# Mutating a minibinder against a YaeF/YiiX family amidase

The target was a permuted papain-like amidase of the YaeF/YiiX C92 family, from Comamonadaceae.

Target sequence: MRHRLASVVGAALSLALTLNASTPASHVLRGPILAVPGDIQVGDWIFRGGISSDSRWIRAFSGSAFSHVGIVVQTTPHILIAHATTDDDPTNPDQVIFTGWDAFASAEVADRLAVARPLFMNAAQRIASAHHAAARLGERFLLTGRNSSPLYCTTLLLDAVQAQTDFNPSWQLLDLPVLGGEYLFPKALAQTDLHWIAGTADAP

Starting binder sequence: MKYVILEIYYDEEEEDYKAEALAIKKFKKMLTYEEKKKLAKKYAKDFPKGEDYDFPLYNPEKDKFVIAFPIKDD

Predicted starting complex, target first:
């Protein structure tokens, strides 16, 4: 009882706290924690573990290496990642945004990164899922239960994949003071049948 | 648009982290990052004063944080 309640609270916080504001000057002075993989493709998933003091506690508390996930929507002329986020871009909070590789993988926001390819979809389906996610640019971040049309980091990807194929990752039931219902964590996506392309040394 | 202001802290008696809603506030628009930070600071009673903390707000002395984010408007 106590252990599961604690895990539930920590997991819910991980979804809410996947983001932290970065200072622009810090981004200029620090490179990405992972180099762009040579064969990165549109439709690849990018998992991230955040470095904010609250994110580190939540990751340790929940036992999850990842607090966030996005999807590659462009590889040329530069990498763009679509993700539903709260604080990655302070000028565009609480919405689906596109973020470049250097900002998404910055040492100022992350200490873990992993790139996966969902090979349970063929290449056309992976591209179509990325386009589905990209079409939602600017849509409002909404952390709510499964049946209430949520839009947060994992559900952006879930909805994009479900437009292409059957996909049924494990939802977790939460009993929170404000937010009750089923929620989808980055760990649940990371545990699906993925081909892992690259990652930082401490990535799962 | 509803926002929850949530406090997360370590409960020594339960030996675990707890979350409590400090407030739920309704707004006509999405808040900017700075507006969310101000909203969180308004309810963050135990945080050191005069420091420019990043968001989410963190009090290392008490091992607690305060965050604000949008929730479903019901």
């Amino acid at each position: 009882m106590r252990h599961r309640l604690a895990s539930v609270v920590g997991a819910a916080l991980s979804l809410a706290l996947t983001l932290n504001a970065s200072t622009p000057a810090s981004h200029v002075l620090r490179g990405p924690i992972l180099a762009v993989p040579g064969d990165i493709q549109v439709g690849d998933w990018i998992f991230r573990g955040g470095i904010s003091s609250d994110s580190r506690w939540i990751r340790a508390f929940s036992g999850s290496a990842f607090s966030h996930v996005g999807i590659v929507v462009q590889t040329t002329p530069h990498i763009l990642i679509a993700h539903a986020t709260t604080d990655d871009d302070p000028t565009n909070p609480d919405q689906v945004i596109f973020t470049g590789w250097d900002a998404f993988a910055s040492a100022e926001v992350a200490d873990r990164l992993a790139v996966a390819r969902p090979l349970f979809m063929n290449a056309a389906q992976r591209i179509a899922s990325a386009h589905h996610a990209a079409a939602r640019l600017g849509e409002r971040f909404l952390l709510t239960g499964r049946n209430s049309s949520p839009l947060y980091c994992t559900t952006l990807l879930l909805d994009a994949v479900q437009a292409q194929t059957d996909f049924n990752p494990s939802w977790q039931l939460l009993d929170l003071p404000v937010l009750g219902g089923e929620y989808l964590f980055p760990k649940a996506l990371a545990q699906t049948d993925l081909h892992w392309i690259a990652g930082t040394a401490d990535a799962p | 648009m509803k926002y929850v202001i949530l406090e997360i802290y370590y409960d020594e008696e339960e030996e675990d982290y707890k979350a409590e809603a400090l407030a739920i506030k309704k707004f006509k628009k999405m808040l900017t990052y700075e507006e969310k930070k101000k909203l969180a600071k308004k309810y963050a009673k135990d945080f050191p004063k005069g420091e420019d903390y990043d968001f989410p707000l963190y009090n290392p002395e008490k091992d607690k944080f305060v965050i604000a984010f949008p929730i479903k408007d019901d």

All structures and effects on binding described here are a computational model's estimates, presumably reasonable but not measured.

## Variant 1

The binder mutations M30Q, F65R, I67V and P70E were together predicted to be deleterious. Neither the starting binder nor this variant could be placed reliably on the target, so contacts could not explain the result. The starting design remained the parent sequence.

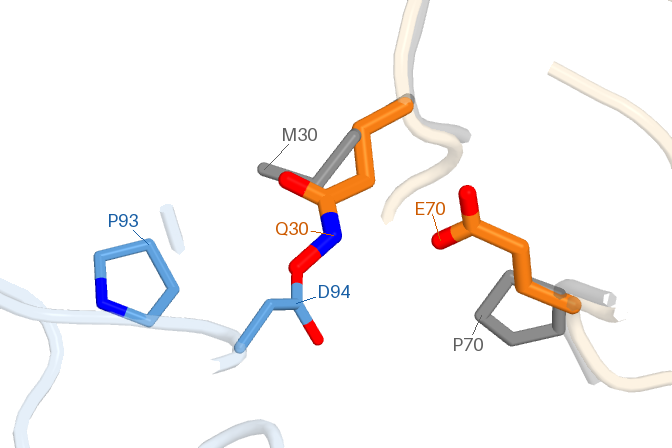
P70E and M30Q near target P93 and D94, with the old binder laid onto the new pose (old side chains gray, new ones orange, target residues blue). These views use one predicted model apiece and draw its polar contacts as dashes; the text goes by what most predictions agree on, which may be fewer bonds.

## Variant 2

Pairing A21E in strand 2 with Y33L in helix 1 was predicted to be neutral. The binder still lacked a well-defined position, and neither mutation was kept.

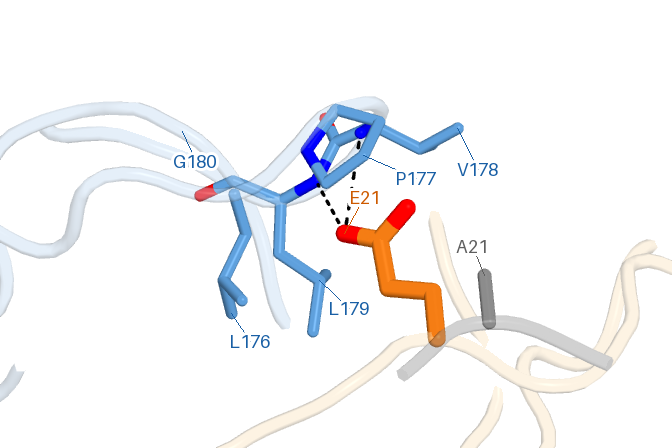
A21E beside target residues L176 to G180.

## Variant 3

The calculation strongly favored I67T and F69Y, both in strand 4. The binder now took a definite position, with Y69 hydrogen bonding to target D54 and W57 and packing against those residues, T86 and L143. Binder T67 only grazed target D54.

Tyrosine keeps phenylalanine's ring and adds a hydroxyl, which suits a site that mixes hydrophobic surface with polar partners. F69Y was therefore the likelier cause, although it was not tested alone. This variant became the parent sequence.

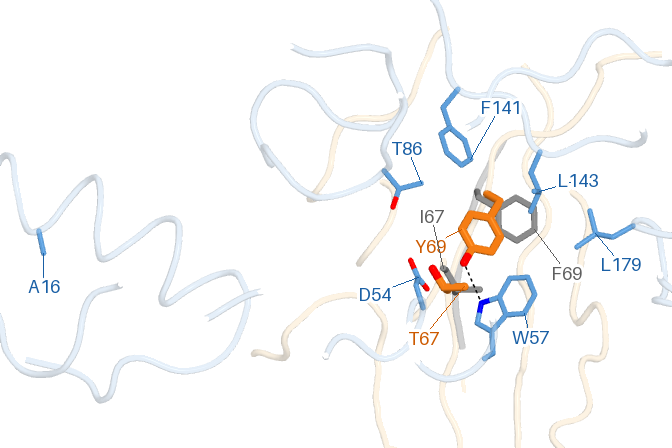
F69Y and I67T with target D54, W57, T86, F141 and L143.

## Variant 4

K36R in helix 1 and F55M in a loop were predicted to destabilize the complex. Like the lysine, R36 formed a salt bridge with target D94, and it added another with D87. Binder residue 55 only brushed target D87 in either form, while binder A19 lost its contact with target L176. These contacts did not clearly explain the decline, but they showed that an extra salt bridge need not improve a design.

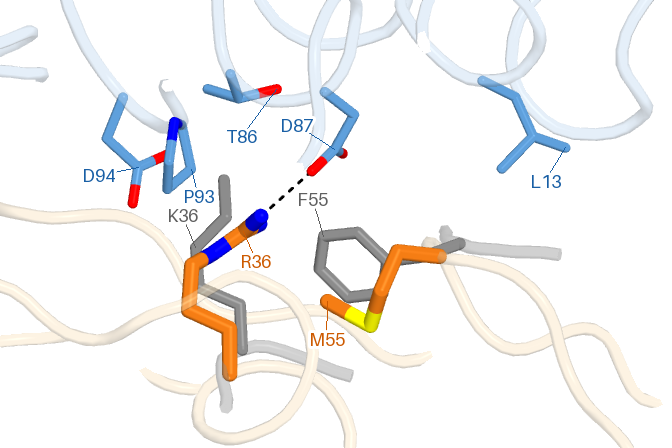
K36R and F55M near target D87, P93 and D94.

## Variant 5

E20L in strand 2, combined with Y69W, was disfavored by the calculation. Binder residue 20 stayed at the fringe of target P177. W69 lost the tyrosine's hydrogen bonds and, as the binder shifted, lay against target V8, A12, L15, L143 and L179. Binder Y58 also lost its hydrogen bond to target R56. The larger ring, lacking a hydroxyl, probably fitted the tyrosine's site poorly.

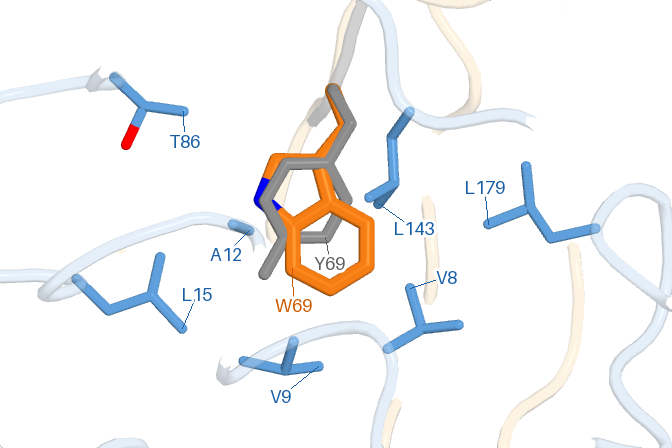
Y69W with target V8, A12, L15, L143 and L179, the old binder laid onto the new pose.

## Variant 6

No appreciable change was predicted for D16L in strand 2 with Y53Q in a loop. The binder lost a marginal contact between D16 and target A60, along with A19's packing against target L176. Binder residue 53 had no lasting partner before or after. Both mutated positions seemed peripheral, and the parent sequence was retained.

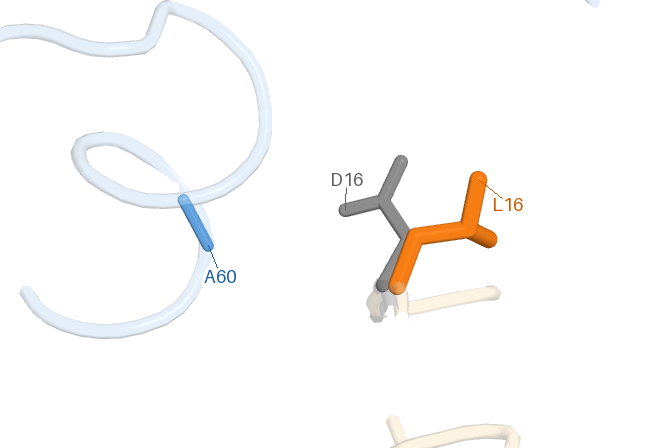
D16L beside target A60.

## Variant 7

A19S in strand 2 and T32M in a loop came out neutral in the calculation. The polar serine loosened the alanine's contact with target L176, whereas the longer methionine reached target T91 and P93, where threonine had only skimmed P93. A small loss and a small gain may have cancelled. Neither mutation was carried forward.

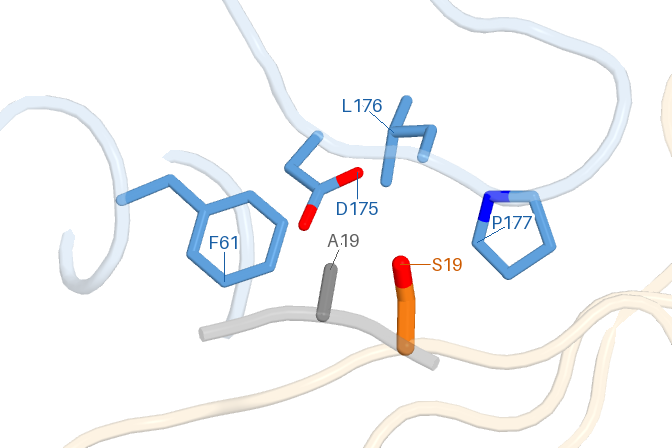
A19S with target F61, D175, L176 and P177.

## Variant 8

Together, M30R, F55Y, F65M and Y69F were predicted to be deleterious. Without its hydroxyl, binder residue 69 lost the hydrogen bonds to target D54 and W57, and the binder moved. Its residue 65 traded target S53 and W57 for D54, residue 30 left target D94 and R140 for Q95 and the G138 backbone, and Y55 settled against target D87. The result fitted a role for the hydroxyl, though the other mutations may have contributed.

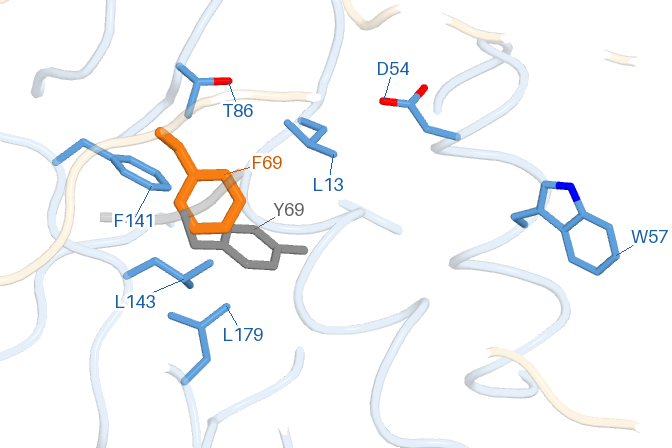
Y69F with target L13, D54, W57, T86 and L143.

## Variant 9

A large destabilization was predicted for K37P, Y53E, Y69D and P70E. The binder no longer had a reliable placement. Aspartate removed the ring of Y69 and would put a negative charge near target D54. Binder P70 had rested against target D94 and F141, with a backbone hydrogen bond to L143, so glutamate there risked repulsion too. Binder K37 and Y53 had no steady partners, but proline at 37 could have disturbed helix 1.

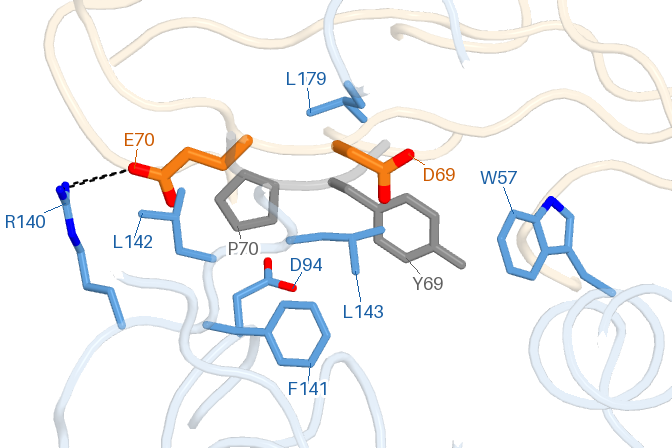
Y69D and P70E with target W57, D94, F141 and L143.

## Variant 10

I8V in strand 1, together with A21E, was predicted to be beneficial. Binder A21 had scarcely reached target P177 and V178, but E21 packed against both and hydrogen bonded to the backbone of target V178 and L179. A carboxylate can accept hydrogen bonds from backbone amides, which may explain its fit beside a hydrophobic segment. Binder residue 8 stayed against target W57, which gained packing from binder Y17 and lost it from Y69.

A21E had brought no gain in variant 2, perhaps because that binder had no settled position. Both mutations entered the parent sequence.

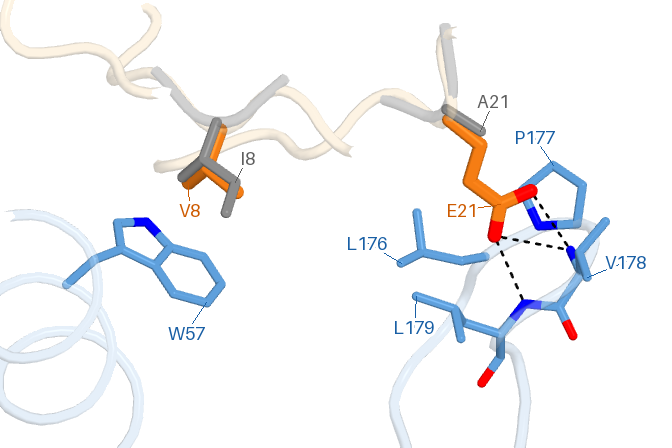
A21E and I8V with target W57 and L176 to L179.

## Variant 11

The calculation disfavored the set L6I, V8I, E21I and T32S. Binder I21 lay against target V178 and L179, but its hydrocarbon side chain could not replace the glutamate's hydrogen bonds. In strand 1, I6 lost the leucine's contact with target L179. Binder residues 8 and 32 kept their partners, so the losses at 21 and 6 were the more plausible causes.

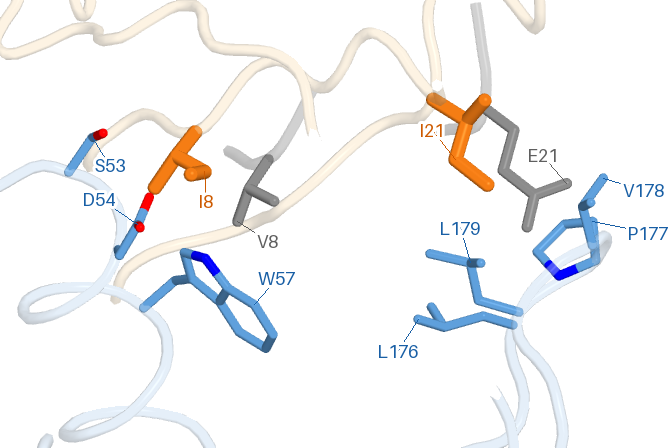
E21I and V8I with target W57, P177, V178 and L179.

## Variant 12

L6R, Y33R, Y69W and K72E were predicted to be strongly deleterious. No dependable arrangement of the complex remained. In the parent sequence, L6 had contacted target L179, Y33 target D87 and P90, and K72 target S148. A charge beside the target's leucine and another replacement of Y69 were both reasonable suspects, but their effects could not be separated.

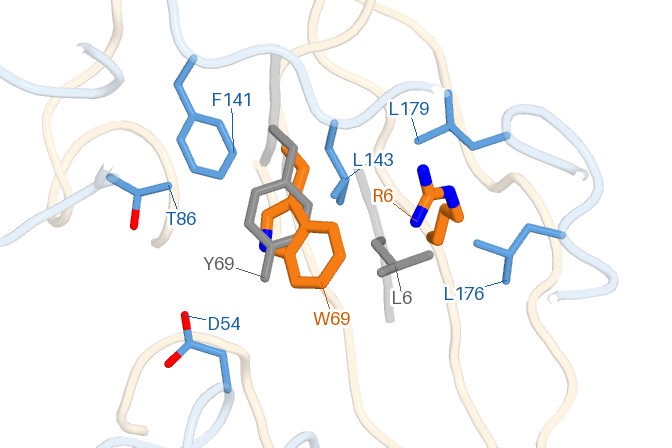
Y69W and L6R with target T86, L143, L176 and L179.

## Variant 13

The combination of E21K, I24L, K36R and F65Y was heavily disfavored by the calculation, and the binder's position became uncertain. Lysine cannot accept the hydrogen bonds that E21 had made with the target backbone. The subtler mutations altered side chains that had met target V178 (binder I24), D87 and D94 (binder K36), and S53, D54 and W57 (binder F65). The charge reversal may have mattered most.

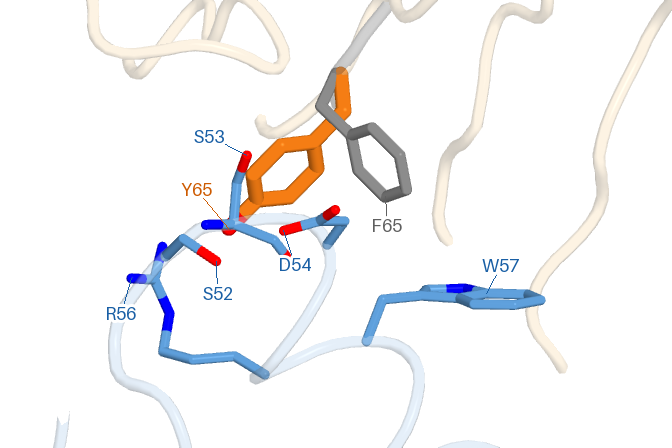
F65Y near target S53, D54 and W57, with the variant laid onto the earlier design's pose.

## Variant 14

I24R in strand 2 and F65M in strand 4 were predicted to destabilize the complex. Binder R24 replaced packing against target V178 with a hydrogen bond to its backbone, while binder E21 lost its own bond to V178 and its contact with target P177. Binder M65 kept target S53 and W57 but lost D54. Disturbance around E21 may have outweighed the new bond.

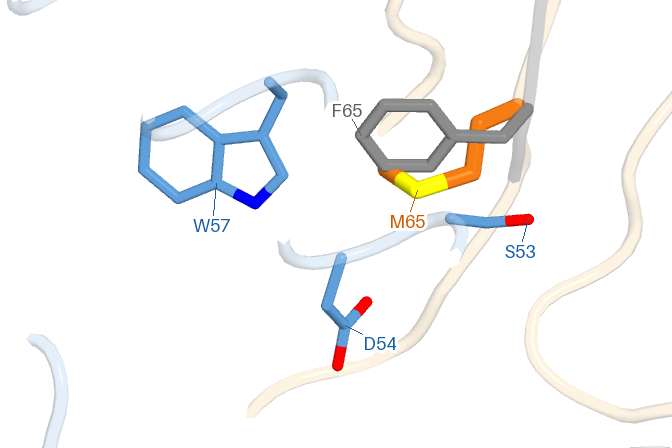
F65M with target S53, D54 and W57, the old binder laid onto the new pose.

## Variant 15

With E21Y and P70F, the predicted effect was severely deleterious. Binder Y21 still covered target P177 and V178 but made no hydrogen bonds to the backbone there. F70 kept the backbone bond to target L143, yet moved from target D94 and F141 to R140 and L142 as the binder shifted. The two bulky rings seemed unable to reproduce the earlier fit.

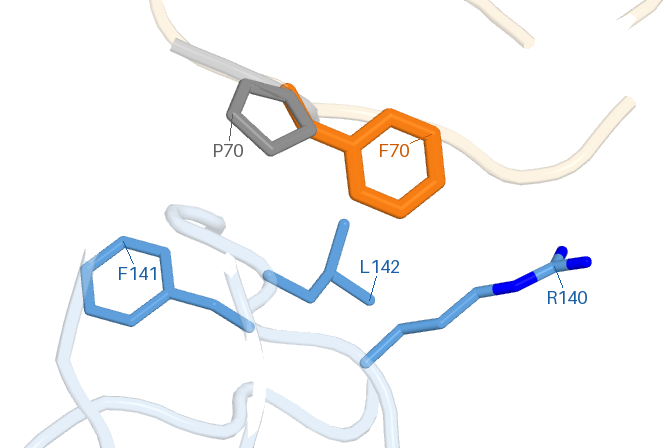
P70F with target R140, F141 and L142, the old binder laid onto the new pose.

## Variant 16

The calculation strongly disfavored E21D, P56R, Y58Q and I71M. The binder's new loop arginine formed salt bridges with target D54 and D87 and a hydrogen bond to T86, and its M71 packed more fully against target V178 and L179. However, the binder shifted, and its K36 lost the salt bridge to target D87. The shorter D21 lost the bonds to the target backbone, and Q58 in strand 3 bonded to target S53 instead of target R56. The new contacts apparently came at the expense of better ones.

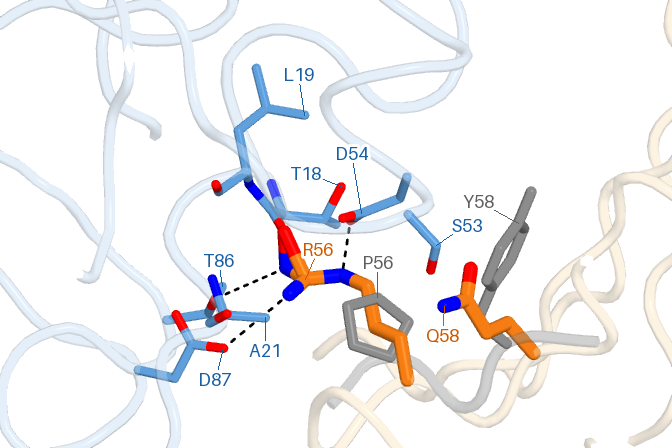
P56R and Y58Q with target S53, D54, T86 and D87, the old binder laid onto the new pose.

## Variant 17

L6R with Y58H was predicted to destabilize the complex greatly, and the binder could not be placed with confidence. Its L6 had rested against target L179, while Y58 had contacted target S53 and hydrogen bonded to target R56. Both variants carrying L6R lost their placement, suggesting that this hydrophobic patch tolerates arginine poorly, though neither isolated the mutation.

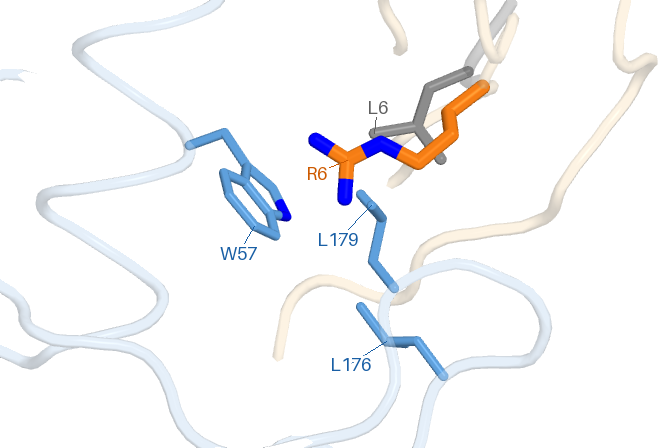
L6R with target W57, L176 and L179.

## Variant 18

I24R, M30Q, Y33L and F65M were together predicted to stabilize the complex. In a binder loop, Q30 exchanged the methionine's contact with target R140 for a hydrogen bond to the backbone of target P93. L33 kept the tyrosine's contacts with target D87 and P90 and added P93, whose nonpolar ring suits leucine. Binder R24 lay against target V178 and M65 against target S53 and W57. Elsewhere, binder V8 and Y17 gained target F61, and binder L6 moved from target L179 to L176.

Since I24R and F65M were disfavored as a pair in variant 14, adding M30Q and Y33L made the difference, although their separate shares were unknown. All four were kept.

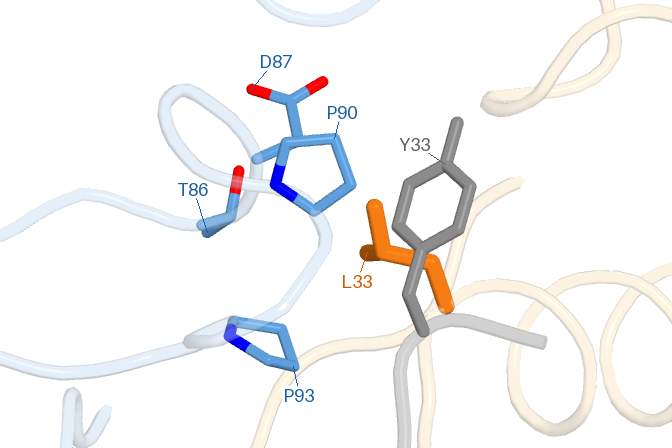
Y33L with target T86, D87, P90 and P93.

## The final design

Variant 18 was the best design, with predicted binding far better than that of the starting sequence. It carried I8V, A21E, I24R, M30Q, Y33L, F65M, I67T and F69Y.

Final sequence: MKYVILEVYYDEEEEDYKAEELARKKFKKQLTLEEKKKLAKKYAKDFPKGEDYDFPLYNPEKDKMVTAYPIKDD

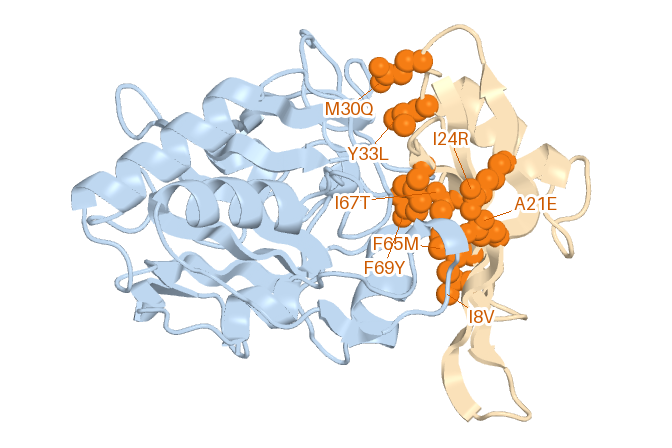
The whole final complex, with the target pale blue, the binder pale orange and side chains that differ from the start shown as orange spheres.

## What the predictions favor

Because mutations always came in groups, preferences at single positions are inferences. The clearest is for tyrosine at binder position 69, with its ring against target T86, F141 and L143 and hydrogen bonds to D54 and W57. Beside it, the predictions favor proline at 70, packed against target D94 and F141 and paired with the backbone of L143.

Along target L176 to L179, they favor a binder glutamate at 21, long enough to reach the backbone, and nonpolar side chains such as L6 and I71. The target helix bearing S53, W57 and F61 suits the binder's hydrophobic and aromatic V8, Y17, Y58 and M65. At the target's D87 to D94 stretch, the favored binder combination is a hydrogen-bonding glutamine at 30, a nonpolar leucine at 33 and a salt-bridging lysine at 36.

The predictions argue against replacing binder Y69, P70 or E21, putting arginine at position 6, or adding salt bridges at the cost of the existing fit.